Mutating a nanobody against a tail fiber assembly protein

The target was a tail fiber assembly protein from Enterobacterales, possibly a single domain of it. Its binding site was formed by helices and a connecting loop, and mixed hydrophobic side chains with polar and charged ones.

Target sequence: ELVADAEQKKQSLIDAAMVNISVIQFKLQAGRKLTQEETTRLNVVLDYIDAVTATDTSIAPDVIWPELPEA

Starting nanobody sequence: QVQLVETGGGLVQPGGSLRLSCTASGFAFLFYNMNWVRQAPGKGLEWLSGIIAIIGTTYYADSVKGRFTISRDNAKNTLYLQMNSLQPDDTAVYFCAKDKYFTEEFSPVLENFIWGQGTQVTVSS

All structures and outcomes described here were computed, and none was measured in the laboratory. Residues are numbered sequentially along each chain, not by an antibody scheme. Each variant was built from and compared with the baseline, the best design up to that point. All mutations were in the nanobody, whose binding loops are called CDR1, CDR2 and CDR3.

The variant with tryptophan in place of Phe102 and methionine in place of Glu104, both in CDR3, showed essentially unchanged predicted binding. Phe102 had rested against target Leu28, Leu34, Thr39 and Leu42, with a hydrogen bond from its backbone to Asn43. Glu104 had contacted target Leu28, Lys33 and Leu34 and hydrogen-bonded to the Leu34 backbone. Both bonds disappeared: tryptophan met target Leu28, Leu42 and Leu46, and methionine only Leu28. The larger hydrophobic surface may have offset the losses, but the starting design remained the baseline.

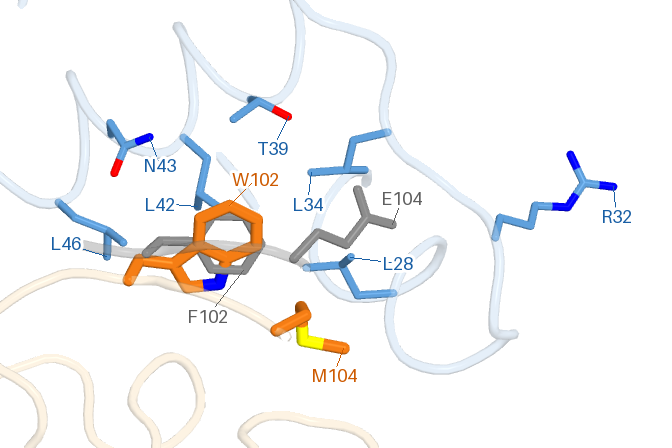
Tryptophan and methionine in place of Phe102 and Glu104, with old side chains gray, new ones orange, and target residues including Leu28, Leu34 and Leu42 blue. Here and below, any dashes link polar atoms that lie close in one sampled model; a bond that most other predictions lack is treated as absent in the text.

Isoleucine in place of Glu104 was predicted to reduce binding and was dropped. Glutamate had bonded to the target's loop, whereas isoleucine could not be placed reliably. Since methionine had been tolerated in the paired variant, the lost hydrogen bond was probably not the whole explanation. Isoleucine branches close to the backbone, which may have suited this part of CDR3 poorly.

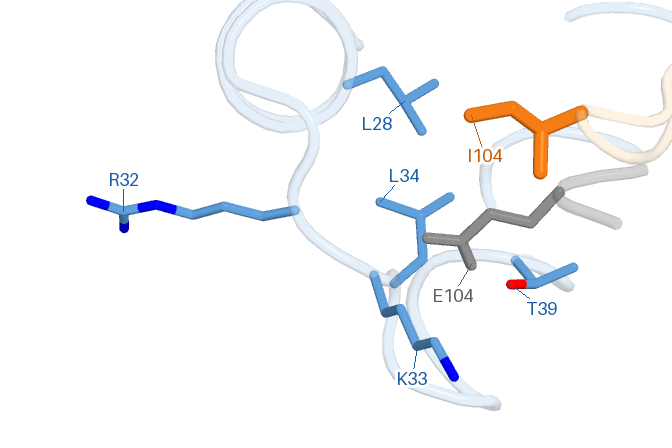
Isoleucine in place of Glu104, with target Leu28, Lys33 and Leu34.

With serine in place of Leu30 in CDR1, modelled binding stayed about where it was. Leucine had only grazed target Gln25, and the small, polar serine made no lasting contact. There was apparently little to lose, and the baseline stood.

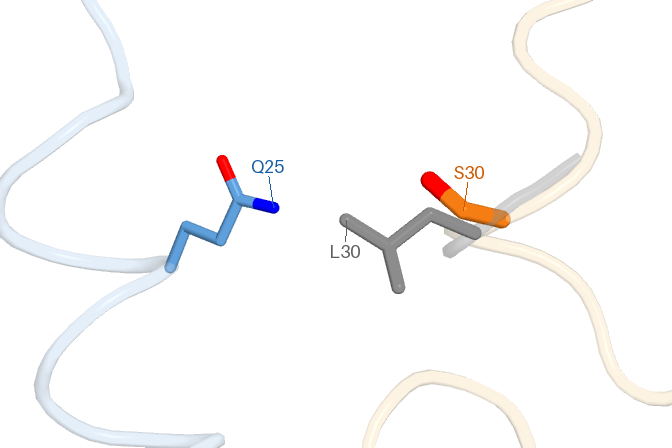
Serine in place of Leu30, with target Gln25.

The variant with glycine in place of Leu30 showed little change in predicted binding and was not kept. Removing the side chain ended the faint contact with target Gln25, further suggesting that this leucine contributed little.

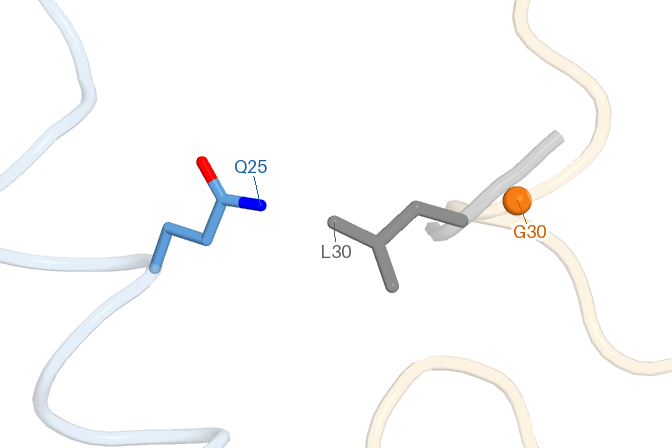
Glycine in place of Leu30, with target Gln25.

For tryptophan in place of Ile54 in CDR2, the prediction was weaker binding. Isoleucine had lain against target Leu28 and Gln29, while the variant gave no dependable arrangement to inspect. The double ring may have been too bulky for this spot, and isoleucine stayed.

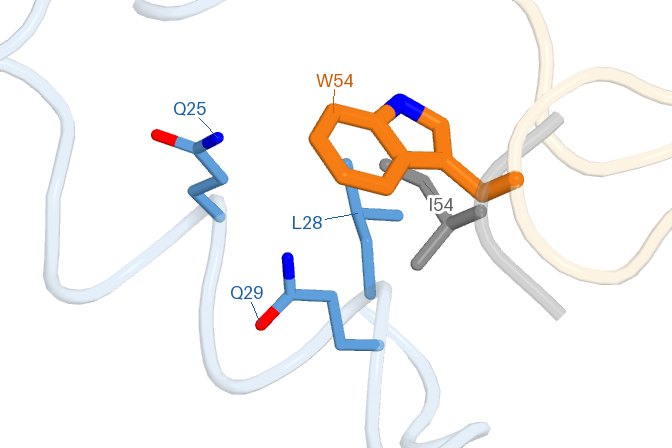
Tryptophan in place of Ile54, with target Gln25, Leu28 and Gln29.

When it came to tyrosine in place of Leu30 together with isoleucine in place of Tyr32, computed binding held roughly level. Within CDR1, the new tyrosine gained a hydrogen bond to target Gln29, while position 32 lost its contact with target Leu46. The effects may have cancelled, or both may have been small. Neither mutation was retained.

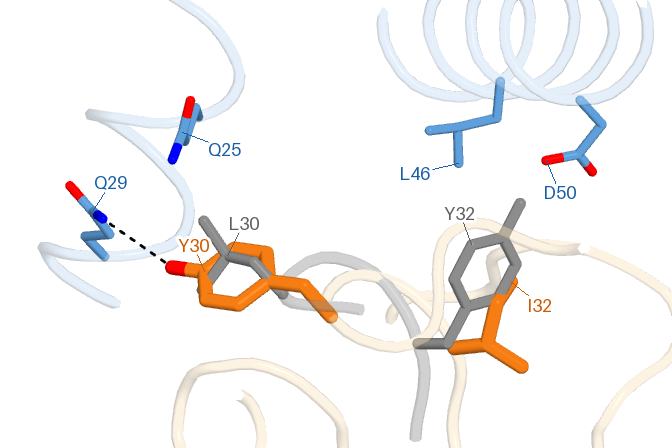
Tyrosine and isoleucine in place of Leu30 and Tyr32, with target Gln29 and Leu46.

The variant with arginine in place of Tyr101 in CDR3 showed improved predicted binding. Tyrosine had scarcely reached target Asn43. Arginine settled against that residue and formed a salt bridge with target Asp47. Its long side chain can deliver a positive charge to an acidic group some distance away, which probably explained the gain. Arg101 entered the baseline.

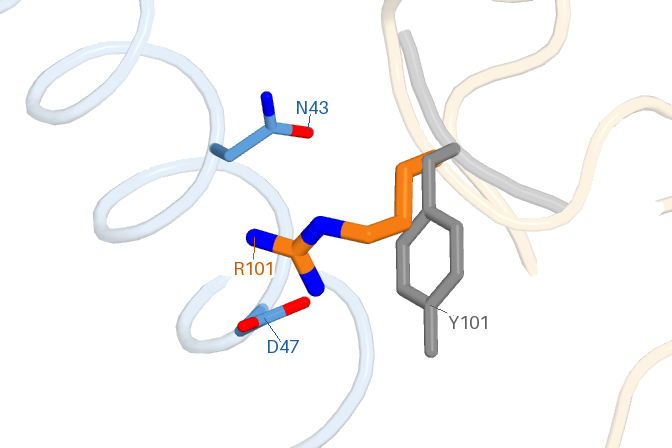
Arginine in place of Tyr101, with target Asn43 and Asp47.

Asparagine in place of Ile55 in CDR2 was predicted to reduce binding sharply and was discarded. Isoleucine had leaned on target Gln29, but asparagine held no stable contact. Although glutamine has a polar tip, its carbon stem can pack against a hydrophobic partner. Losing that packing may have mattered, though it hardly explained so large a drop by itself.

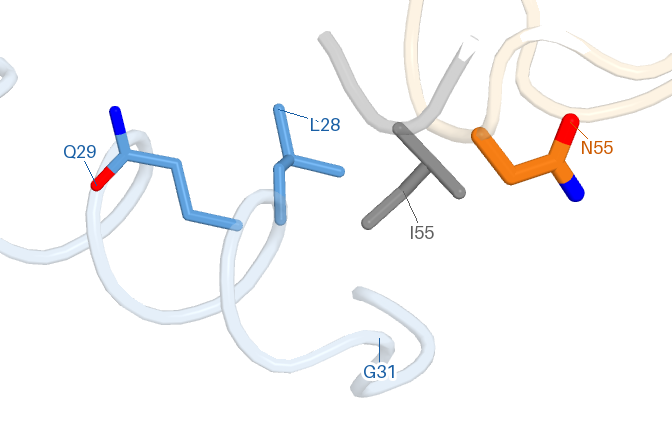
Asparagine in place of Ile55, with target Leu28, Gln29 and Gly31.

With tyrosine in place of Phe102 and serine in place of Thr103, modelled binding got worse. Tyrosine kept most of phenylalanine's interactions but lost target Leu34, and the nanobody's Glu104 came away from target Leu28. Position 103 made no steady contact before or after. The added hydroxyl may have fitted poorly among the leucines, although an effect of serine on the loop could not be excluded. The pair was set aside.

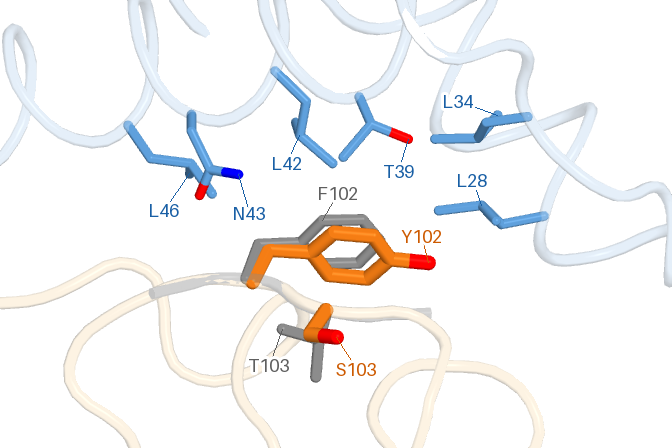
Tyrosine and serine in place of Phe102 and Thr103, with target Leu28, Leu34, Thr39 and Leu42.

The variant with glutamine in place of Ile54 and tyrosine in place of Phe102 showed greatly reduced predicted binding and was rejected. Glutamine kept target Leu28 but lost Gln29, while tyrosine this time preserved all of phenylalanine's contacts. Target Leu28 also gained contact with the nanobody's Phe31 and lost it with Glu104. A polar residue at position 54 was a plausible liability, but neither mutation was tested alone.

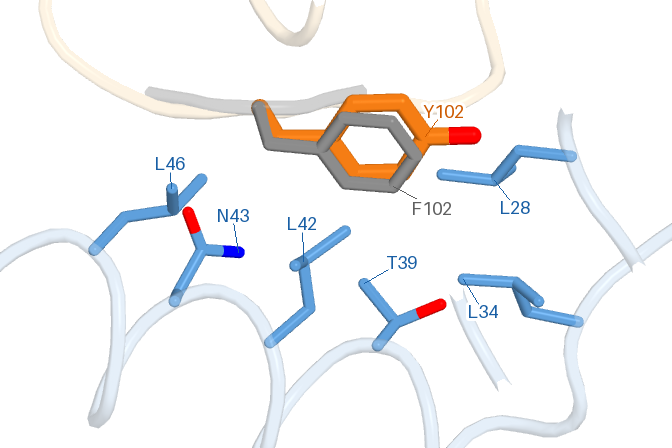
Tyrosine in place of Phe102, with target Leu28, Leu34, Leu42 and Asn43.

For methionine in place of Phe31 in CDR1, the prediction was reduced binding. The ring had spanned target Met18, Ile21, Gln25, Leu42 and Leu46. Methionine no longer reached Met18 or Ile21, and the nanobody's Phe102 lost target Thr39. A flexible hydrophobic chain apparently covered this broad patch less well than a flat ring, and Phe31 remained.

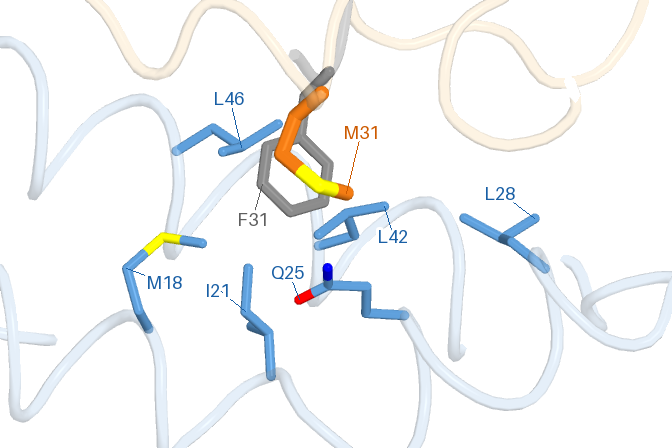
Methionine in place of Phe31, with target Met18, Ile21, Gln25, Leu42 and Leu46.

When it came to phenylalanine in place of Ile54, computed binding got better. The ring met the same target residues, Leu28 and Gln29, and the nanobody's Phe31 now reached Leu28 too. That extra contact had also appeared in the much poorer variant containing Gln54, so it was no guarantee of improvement. A single ring may simply have filled the space better than isoleucine, without the bulk of tryptophan. Phe54 joined Arg101 in the baseline.

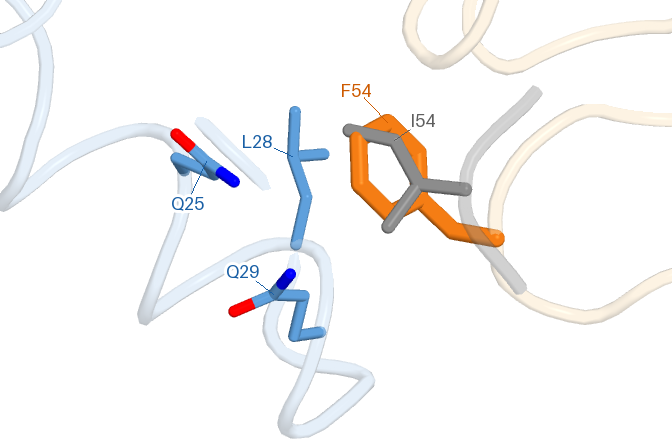
Phenylalanine in place of Ile54, with target Gln25, Leu28 and Gln29.

The variant with proline in place of Glu104 showed far weaker predicted binding and was dropped. Packing against target Leu28 and Leu34 vanished, along with the hydrogen bond to the Leu34 backbone, leaving only a glancing contact with Thr39. Proline also restricts backbone geometry, so it may have bent CDR3 away from a useful shape.

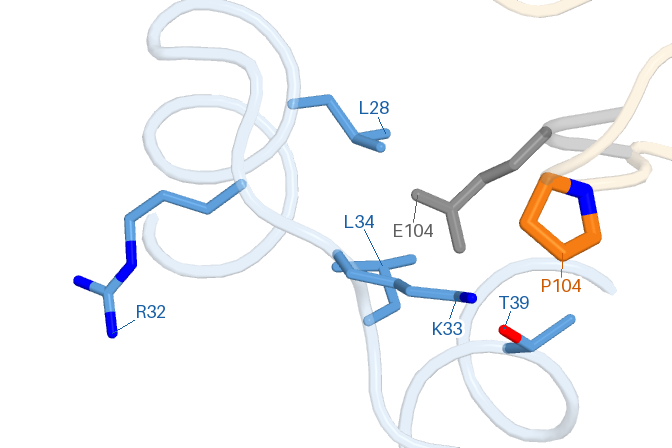
Proline in place of Glu104, with target Leu28, Leu34 and Thr39.

Lysine in place of Ala28 in CDR1, combined with proline in place of Asp99 in CDR3, was predicted to enhance binding. Alanine had just brushed target Leu46, whereas lysine lay along Met18, Leu46 and Ile49, presumably using its long carbon chain as a hydrophobic surface. Neither residue at position 99 contacted the target steadily, but proline could have stabilized the loop, so the credit could not be divided. Both mutations were carried forward.

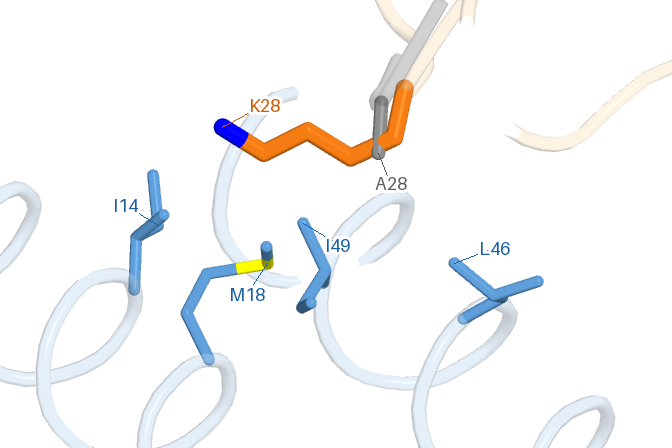
Lysine in place of Ala28, with target Ile14, Met18, Leu46 and Ile49.

With phenylalanine in place of Leu30 and proline in place of Phe54, modelled binding declined. Phe30 packed against target Gln25 and Gln29, where leucine had only skimmed Gln25. However, Pro54 kept target Leu28 without Gln29, and the nanobody's Glu104 lost Leu28. Removing the CDR2 ring probably outweighed any benefit at position 30, and the baseline was unchanged.

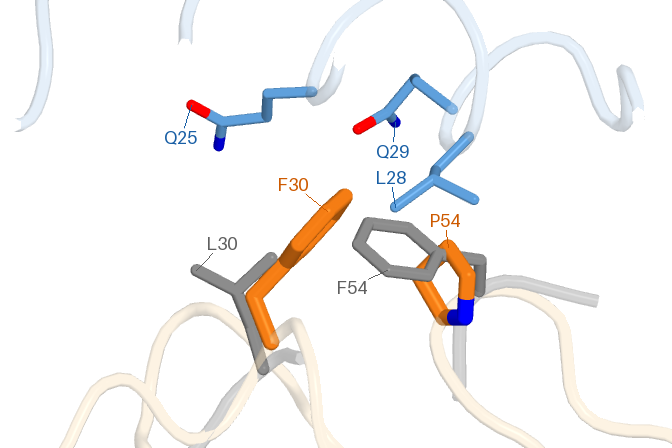
Phenylalanine and proline in place of Leu30 and Phe54, with target Gln25, Leu28 and Gln29.

The variant with isoleucine in place of Phe54 and leucine in place of Lys100 showed reduced predicted binding and was not adopted. Isoleucine still touched target Leu28 and Gln29, and position 100 in CDR3 had no stable contact either way, so the contacts did not explain the result. It agreed with the earlier preference for phenylalanine, although Leu100 may have contributed.

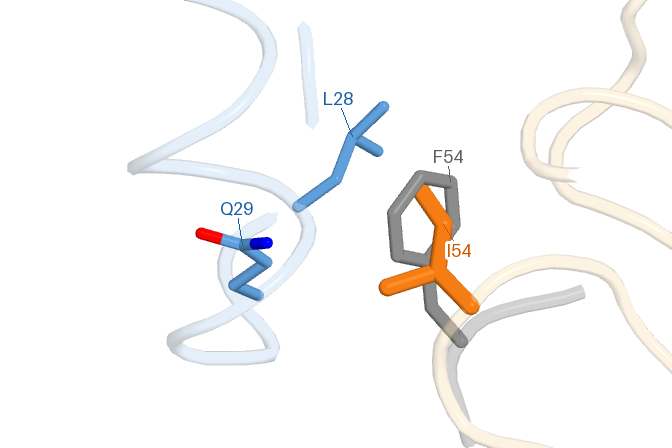
Isoleucine in place of Phe54, with target Leu28 and Gln29.

Asparagine in place of Gly26 in CDR1 was predicted to do little to binding. Glycine had made marginal contact with target Asp50 and Thr53, and asparagine rested against Thr53. Closer contact there apparently added little, and glycine was retained.

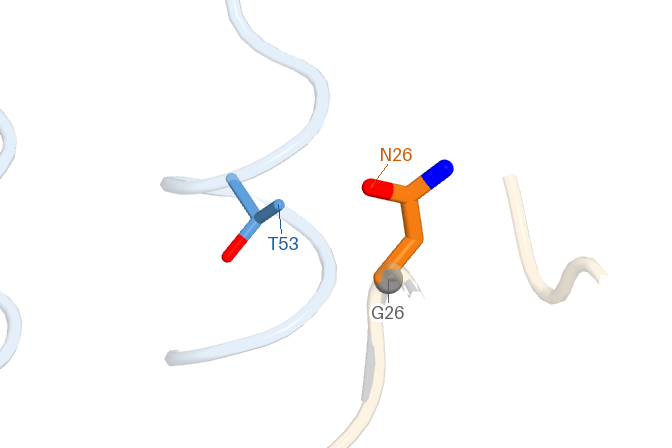
Asparagine in place of Gly26, with target Thr53.

The best design overall carried lysine in place of Ala28, phenylalanine in place of Ile54, proline in place of Asp99 and arginine in place of Tyr101. Its predicted binding was far better than that of the starting nanobody, and its interface was modelled with confidence.

Final nanobody sequence: QVQLVETGGGLVQPGGSLRLSCTASGFKFLFYNMNWVRQAPGKGLEWLSGIIAFIGTTYYADSVKGRFTISRDNAKNTLYLQMNSLQPDDTAVYFCAKPKRFTEEFSPVLENFIWGQGTQVTVSS

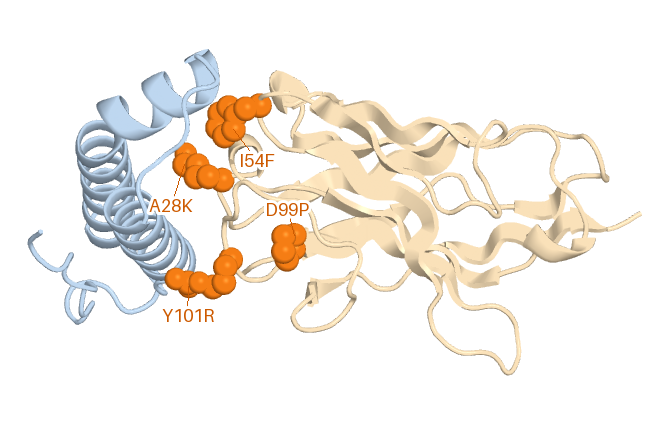
The whole final complex, with the target pale blue, the nanobody pale orange, and side chains that differ from the start as orange spheres.

Taken together, the predictions favored a binder that covered the target's hydrophobic surface with phenylalanine rings from all three loops: Phe31 across target Met18, Ile21, Leu42 and Leu46, Phe54 against Leu28 and Gln29, and Phe102 among Leu28, Leu34 and Leu42. Around these, they favored hydrophobic Ile55 beside target Gln29, positively charged Arg101 paired with target Asp47, and Glu104 bonded to the backbone of target Leu34. A long side chain at binder position 28 was also favored, with the caveat that Lys28 was only seen together with Pro99.

The mutations tried at binder positions 26 and 30 brought no evident gain. The predictions argued against methionine at 31, tryptophan at 54, asparagine at 55, and isoleucine or proline at 104. Less firmly, because the evidence came from paired mutations, they also argued against glutamine or proline at 54 and tyrosine at 102.